# Reading a nanobody's interface with a copper chaperone

The target is a copper chaperone from Betaproteobacteria, or possibly one domain of it. Its binding site spans one face of a helix, a neighbouring strand and the loops at either end of that strand.

Target sequence: MITLSVEKVKCGGCAANVKQAVLAKDPQAQVQVDVANKQVEIDSRLDGHTLATIVSQAGYPATLQA

Starting nanobody: EVQLVESGGGLVKPGGSLRLSCAASGRTSSIFMQAWFRQAPGKEREFVSAIFYDGTTKYADSVKGRFTISRDNAKNSLYLQMNSLRAEDTAVYYCAAVADVPYGDRYWVKHYWGQGTLVTVSS

Computed backbone of the complex, before any changes:
């Protein structure tokens, strides 16, 4: 389980864009977007660094949390 | 809840064609991605193709140019046209749908899977 801090995730539209970016790289990923806390939780075969890069390259700068 | 039922699998000779169908029922308006996966005996399930709510499509490299994903929103159905089939395409093909389920201030992703349809490509 990987948690990303994503400050720009402010609404459902932002959440959908993040989910599509992750699912495009790992279509079996489990993704939960918490708009209130600006967090994205991901269960994926990809590691946290790769996931943070994917989300950042989609236009949503992401920081991997410990 | 979303329910998925695959059909269209069968036995076909190399070079042949099959069209798979997946009927979706239930709360289908929340689906934002639909996909096909396949699993050959003794192997991990692998991605085949996906179509997103905006019409964007993705294909695994092994099927590009041979398989076409499509959907019919009026019938809540997903299709996979498989042409130029090869022995290595033999697998159980699964339909998947990914739905966006809001819960408070969270946007919960839920995956739904069909039971699969067997495709056998053999002489």
């Amino acid at each position: 389980m990987i948690t990303l801090s994503v400050e720009k995730v402010k609404c459902g539209g932002c959440a959908a864009n993040v989910k599509q970016a992750v699912l495009a790289k790992d279509p079996q990923a489990q993704v939960q977007v918490d708009v209130a806390n600006k967090q994205v939780e991901i269960d994926s075969r990809l590691d946290g660094h790769t996931l943070a890069t994917i989300v950042s390259q989609a236009g949503y700068p992401a920081t991997l949390q410990a | 809840e979303v329910q998925l039922v695959e059909s269209g699998g069968g036995l076909v000779k190399p070079g042949g064609s099959l069209r798979l169908s997946c009927a979706a029922s239930g709360r289908t308006s929340s689906i934002f991605m639909q996909a096909w996966f396949r699993q050959a005996p003794g192997k991990e399930r692998e991605f085949v193709s996906a179509i997103f709510y905006d019409g964007t499509t993705k294909y695994a490299d092994s099927v590009k140019g041979r398989f076409t994903i499509s959907r019919d929103n009026a019938k809540n159905s997903l299709y996979l046209q498989m042409n130029s089939l090869r022995a290595e395409d033999t697998a159980v093909y699964y339909c998947a749908a990914v739905a966006d389920v809001p819960y408070g201030d969270r946007y919960w992703v839920k995956h739904y899977w069909g039971q699969g349809t067997l495709v056998t490509v053999s002489s």

Numbering is sequential along each chain, with no antibody scheme applied. The nanobody's CDR1 and CDR2 meet the target helix around K19, Q20 and L23, while CDR3 makes backbone hydrogen bonds with target V31, V33 and V35. Each variant is made from and compared with the baseline, the best design so far. All structures and outcomes are computed, and only experiments could confirm them.

## 1. R106H

R106H, in CDR3, is about level with the baseline by the score and is not kept. Arginine lies against target Q32 and D34, forming a salt bridge with the latter. Histidine preserves the packing and offers D34 a hydrogen bond, which suggests that a full positive charge is dispensable here.

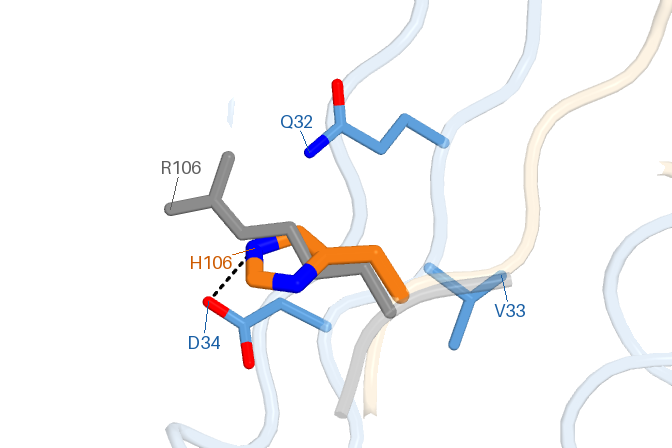
R106H beside target Q32, V33 and D34, with the old side chain gray, the new one orange and target residues blue. In every panel, a dashed line is a polar contact in that particular model; the description keeps to bonds found in a majority of the models.

## 2. F52V

The CDR2 mutation F52V is inferior by the score. Phenylalanine covers Q20, L23 and A24 on the target helix, and a short, branched valine probably cannot span that patch. The variant has no reliably modelled placement, so its contacts are unknown.

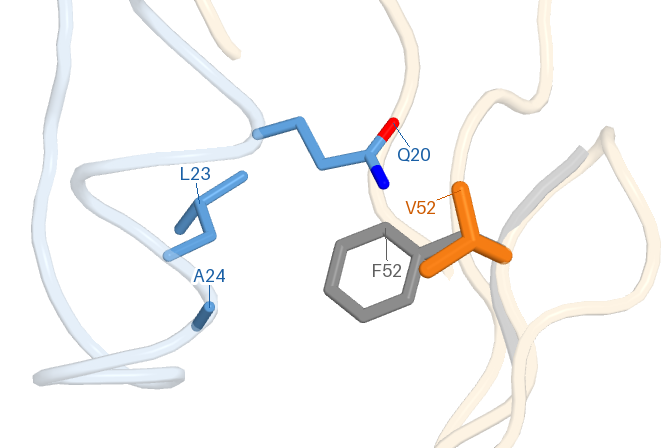
F52V laid onto the earlier design's pose, with target Q20, L23 and A24.

## 3. V98G, D100G and R106E

Together, V98G, D100G and R106E make a variant that is inferior by the score. In the baseline's CDR3, V98 grazes target L23, while D100 and R106 form salt bridges with target K19 and D34. No dependable pose emerges. Glycines could loosen the loop, and both charge pairs would be lost, but these effects cannot be separated.

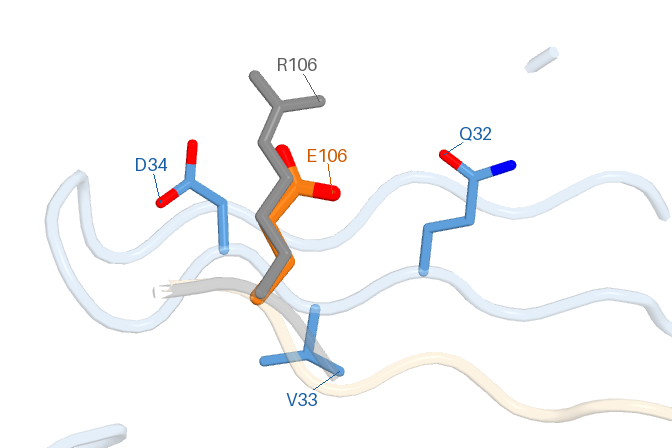
R106E with target Q32, V33 and D34.

## 4. V109Y

By the score, V109Y is inferior to the baseline. This CDR3 valine rests against target K19 and V31 and pairs its backbone with V31. The new pose is uncertain, though a bulky ring could plausibly crowd the space between helix and strand.

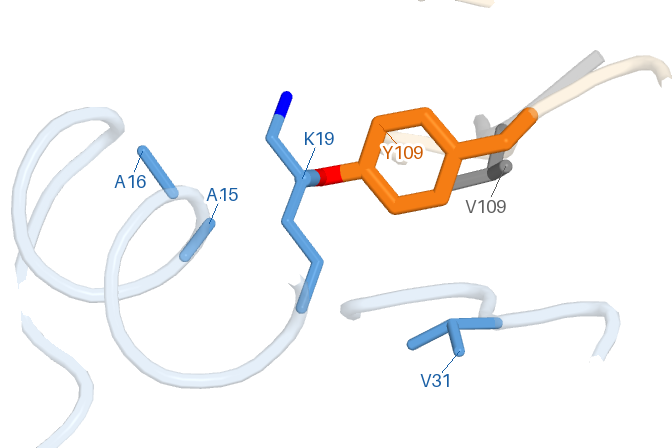
V109Y with target A15, A16, K19 and V31.

## 5. D100Q

D100Q also comes out inferior by the score. Aspartate pairs with target K19, and neutral glutamine can hydrogen-bond but cannot form that salt bridge. The missing charge is the likely cost, although the complex is too poorly defined to check.

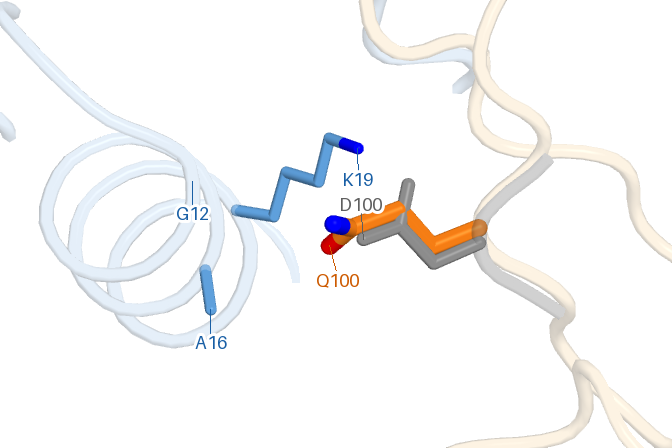
D100Q with target G12, A16 and K19.

## 6. R106Y

R106Y leaves the score essentially unchanged, so the starting design remains the baseline. Like histidine, tyrosine keeps the packing against target Q32 and D34 and replaces the D34 salt bridge with a hydrogen bond. A sizeable hydrogen-bond donor seems sufficient.

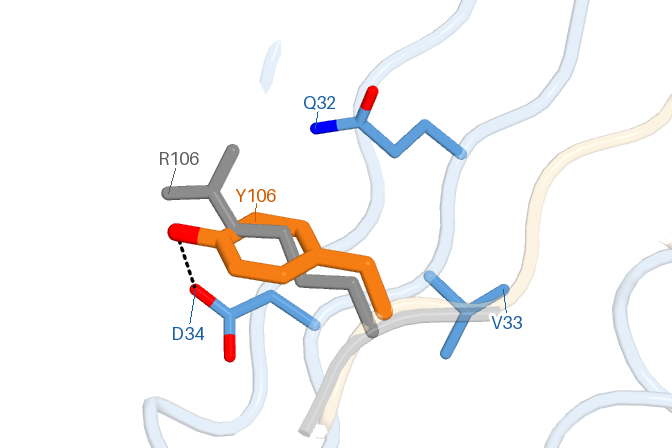
R106Y with target Q32, V33 and D34.

## 7. W108S

W108S, in CDR3, is far superior by the score and becomes the baseline. Tryptophan leans on Q32 of the target strand. Serine retains that contact, and its backbone gains a hydrogen bond to target K19, while binder V109 loses its packing against target V31. Shedding the large ring may let the loop settle more comfortably beside the strand.

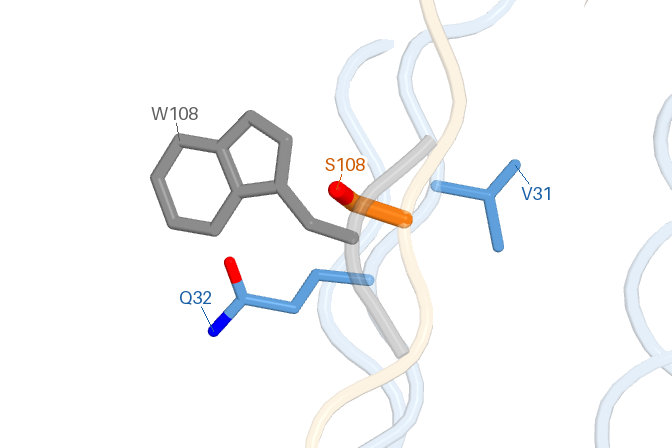
W108S with target V31 and Q32.

## 8. S108M

Against this new baseline, S108M is inferior by the score. Methionine keeps both the backbone bond to target K19 and the contact with Q32, so the contacts do not explain the drop. The position may simply suit a small, polar residue.

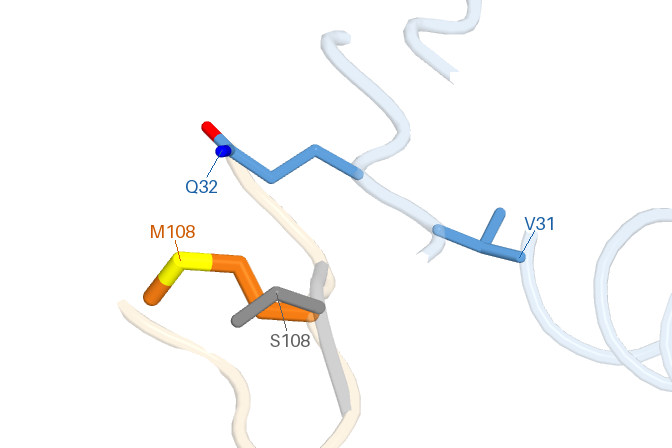
S108M with target V31 and Q32.

## 9. F32Y

The CDR1 mutation F32Y is far inferior by the score. In the baseline, phenylalanine sits against target A16, K19, Q20 and L23. Tyrosine hydrogen-bonds to Q20 and to the backbones of A16 and Q20, but packs only against Q20 and L23. Accommodating the hydroxyl apparently costs more in fit and desolvation than the new bonds repay.

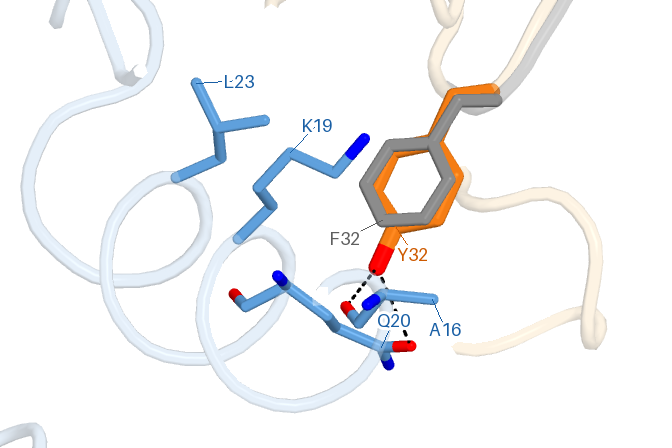
F32Y with target A16, K19, Q20 and L23.

## 10. F52K

With F52K, the design is far inferior by the score. The ring covering target Q20, L23 and A24 is gone, and the nanobody cannot be placed with confidence. A flexible, charged chain is presumably a poor match for this largely nonpolar patch.

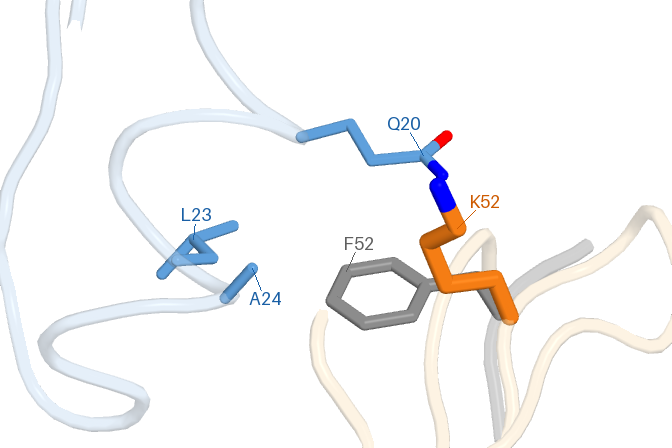
F52K laid onto the earlier design's pose, with target Q20, L23 and A24.

## 11. F52L, D100F and R106Y

The combination of F52L, D100F and R106Y is far inferior by the score. It removes a ring from the helix contact and the charged partners of target K19 and D34, leaving no trustworthy pose. R106Y alone is neutral in the starting design, so suspicion falls on the other two mutations, though neither is isolated.

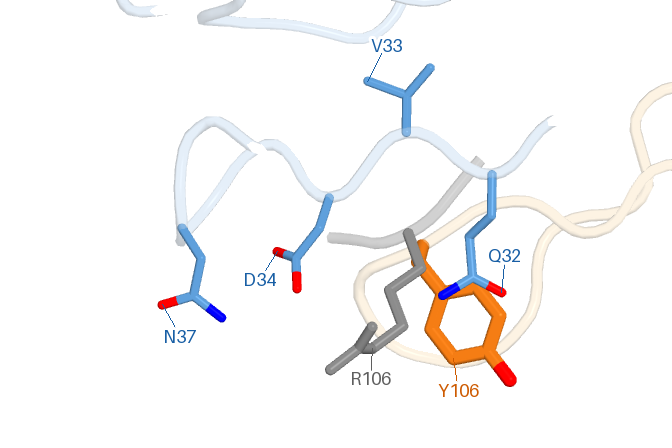
R106Y in the variant laid onto the earlier design's pose, with target Q32, V33, D34 and N37.

## 12. D105S

D105S is superior by the score and joins W108S in the baseline. Both residues at this CDR3 position pair with the backbone of target V35 and touch A36, but serine adds a hydrogen bond to target D34. The gain may reflect that bond, relief of repulsion between two nearby carboxylates, or both.

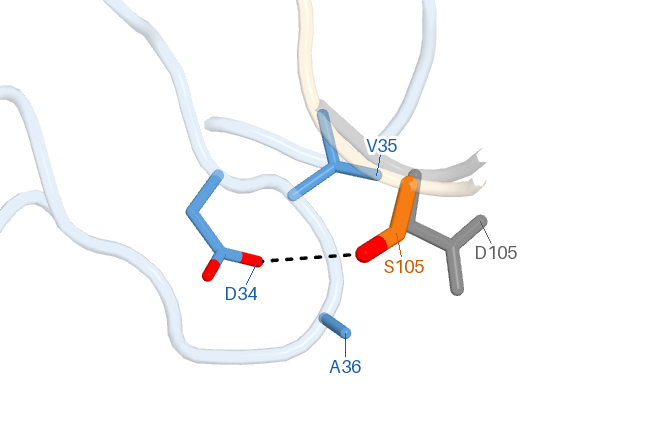
D105S with target D34, V35 and A36.

## 13. F52L, D54Y and S108Y

A variant carrying F52L, D54Y and S108Y is far inferior by the score. Leucine still reaches target Q20 but gives up L23 and A24. In CDR2, Y54 only brushes Q20, where aspartate makes a hydrogen bond, while Y108 touches target Q32 and lacks the backbone bond to K19. New contacts elsewhere, including a salt bridge from binder R106 to target E41, evidently do not compensate. Any of the mutations could contribute.

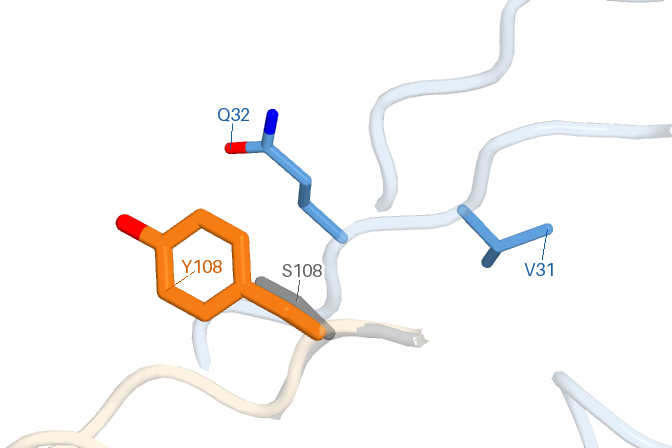
S108Y with target V31 and Q32.

## 14. K58W

K58W, in CDR2, roughly ties with the baseline by the score and is not carried forward. Either side chain rests on target A24, and binder F32 picks up packing against target A16 and Q20. Neither charge nor ring size seems decisive at this spot.

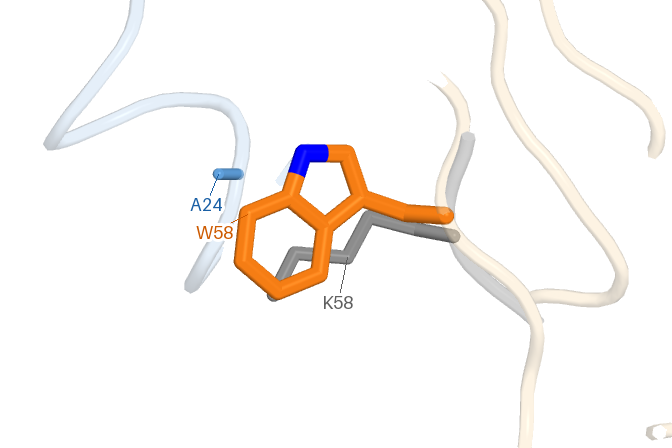
K58W with target A24.

## 15. V109D

V109D proves inferior by the score. Aspartate trades valine's packing against target K19 for a salt bridge, keeps the backbone pairing with V31, and adds packing and another hydrogen bond there. Binder H111 also shifts its hydrogen bond from the backbone of target P27 to A29, and binder R106 pairs with target E41. The cost of partly burying a carboxylate may outweigh these additions.

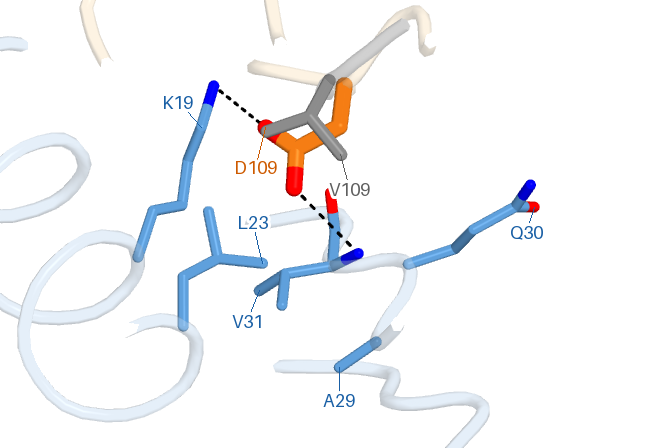
V109D with target K19, L23, A29, Q30 and V31.

## 16. D54N, T56V and A99V

Taken together, D54N, T56V and A99V are superior by the score, and all enter the baseline. In CDR2, N54 keeps the hydrogen bond to target Q20 and position 56 still only skims it. Position 99, in CDR3, makes no lasting target contact either way.

Elsewhere, binder F32 gains packing against target A16 and Q20, framework W113 meets target Q28, and binder S108 loses its backbone bond to K19. An indirect adjustment of the loops is plausible, but no single mutation can take the credit.

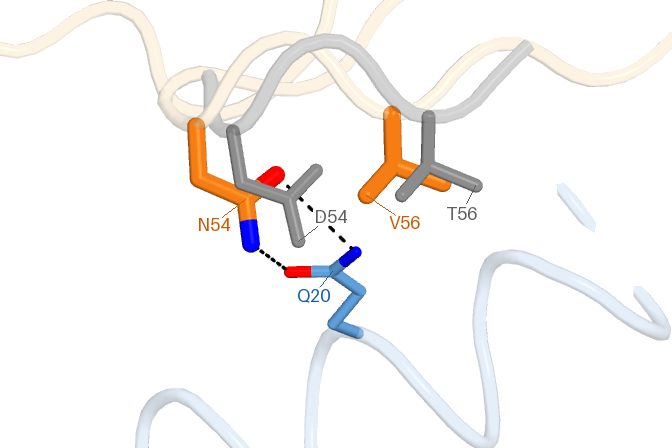
D54N and T56V with target Q20.

## 17. Q34T, V101L and Y107L

Introducing Q34T, V101L and Y107L gives a design that is inferior by the score. Binder positions 34 and 101 have no persistent target contact before or after. In CDR3, Y107 spans target G12, A15 and V35, whereas leucine packs only against A15, though the backbone pairing with V33 survives. Binder V109 also loses its packing against target K19. Reduced coverage is a reasonable explanation, but the other mutations could affect loop shape.

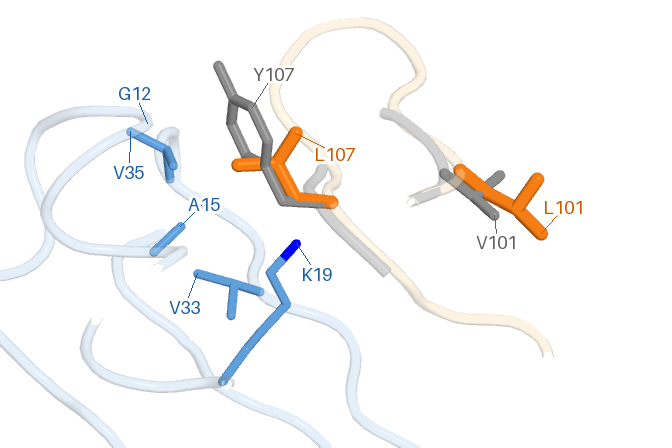
Y107L and V101L with target G12, A15, K19, V33 and V35.

## 18. Y107F

Y107F is on a par with the baseline by the score, and tyrosine stays. Phenylalanine reproduces the packing against target G12, A15 and V35 and the backbone bond to V33, suggesting that the hydroxyl contributes little.

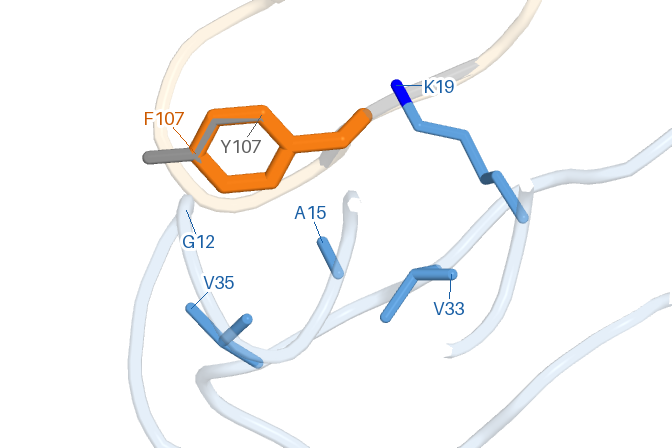
Y107F with target G12, A15, K19, V33 and V35.

## The resulting design

The best design carries D54N, T56V, A99V, D105S and W108S. It is far superior to the start by the score, and its interface is predicted with confidence.

Final sequence: EVQLVESGGGLVKPGGSLRLSCAASGRTSSIFMQAWFRQAPGKEREFVSAIFYNGVTKYADSVKGRFTISRDNAKNSLYLQMNSLRAEDTAVYYCAAVVDVPYGSRYSVKHYWGQGTLVTVSS

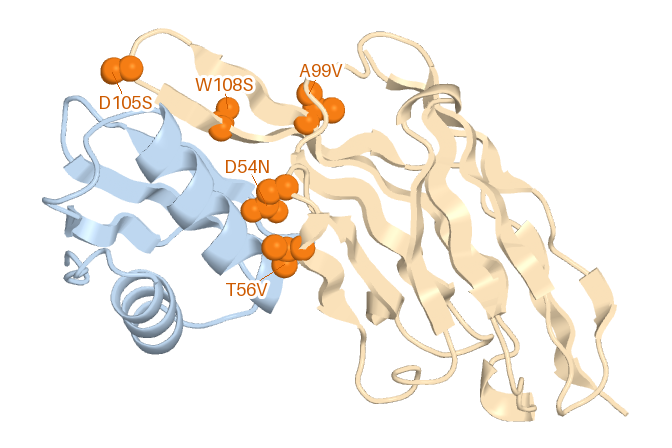
The final complex, with the target pale blue, the binder pale orange and side chains that differ from the start as orange spheres.

## What this target wants from a binder

Against the target helix, the predictions favor phenylalanines at binder positions 32 and 52, an aspartate at 100 facing target K19, and a hydrogen-bonding residue at 54 facing target Q20.

Along the strand, the modelled interface rests on backbone pairing through binder positions 105, 107 and 109. The preferred side chains are small, polar serines at 105 and 108, probably an aromatic ring at 107, and a compact, nonpolar valine at 109. Position 106 accepts arginine, histidine or tyrosine as a partner for target D34.

The predictions argue against a hydroxyl on the ring at 32, a small or charged residue at 52, losing the charge at 100, bulk at 108, and a large ring or carboxylate at 109. They favor preserving close nonpolar packing over exchanging it for extra polar bonds.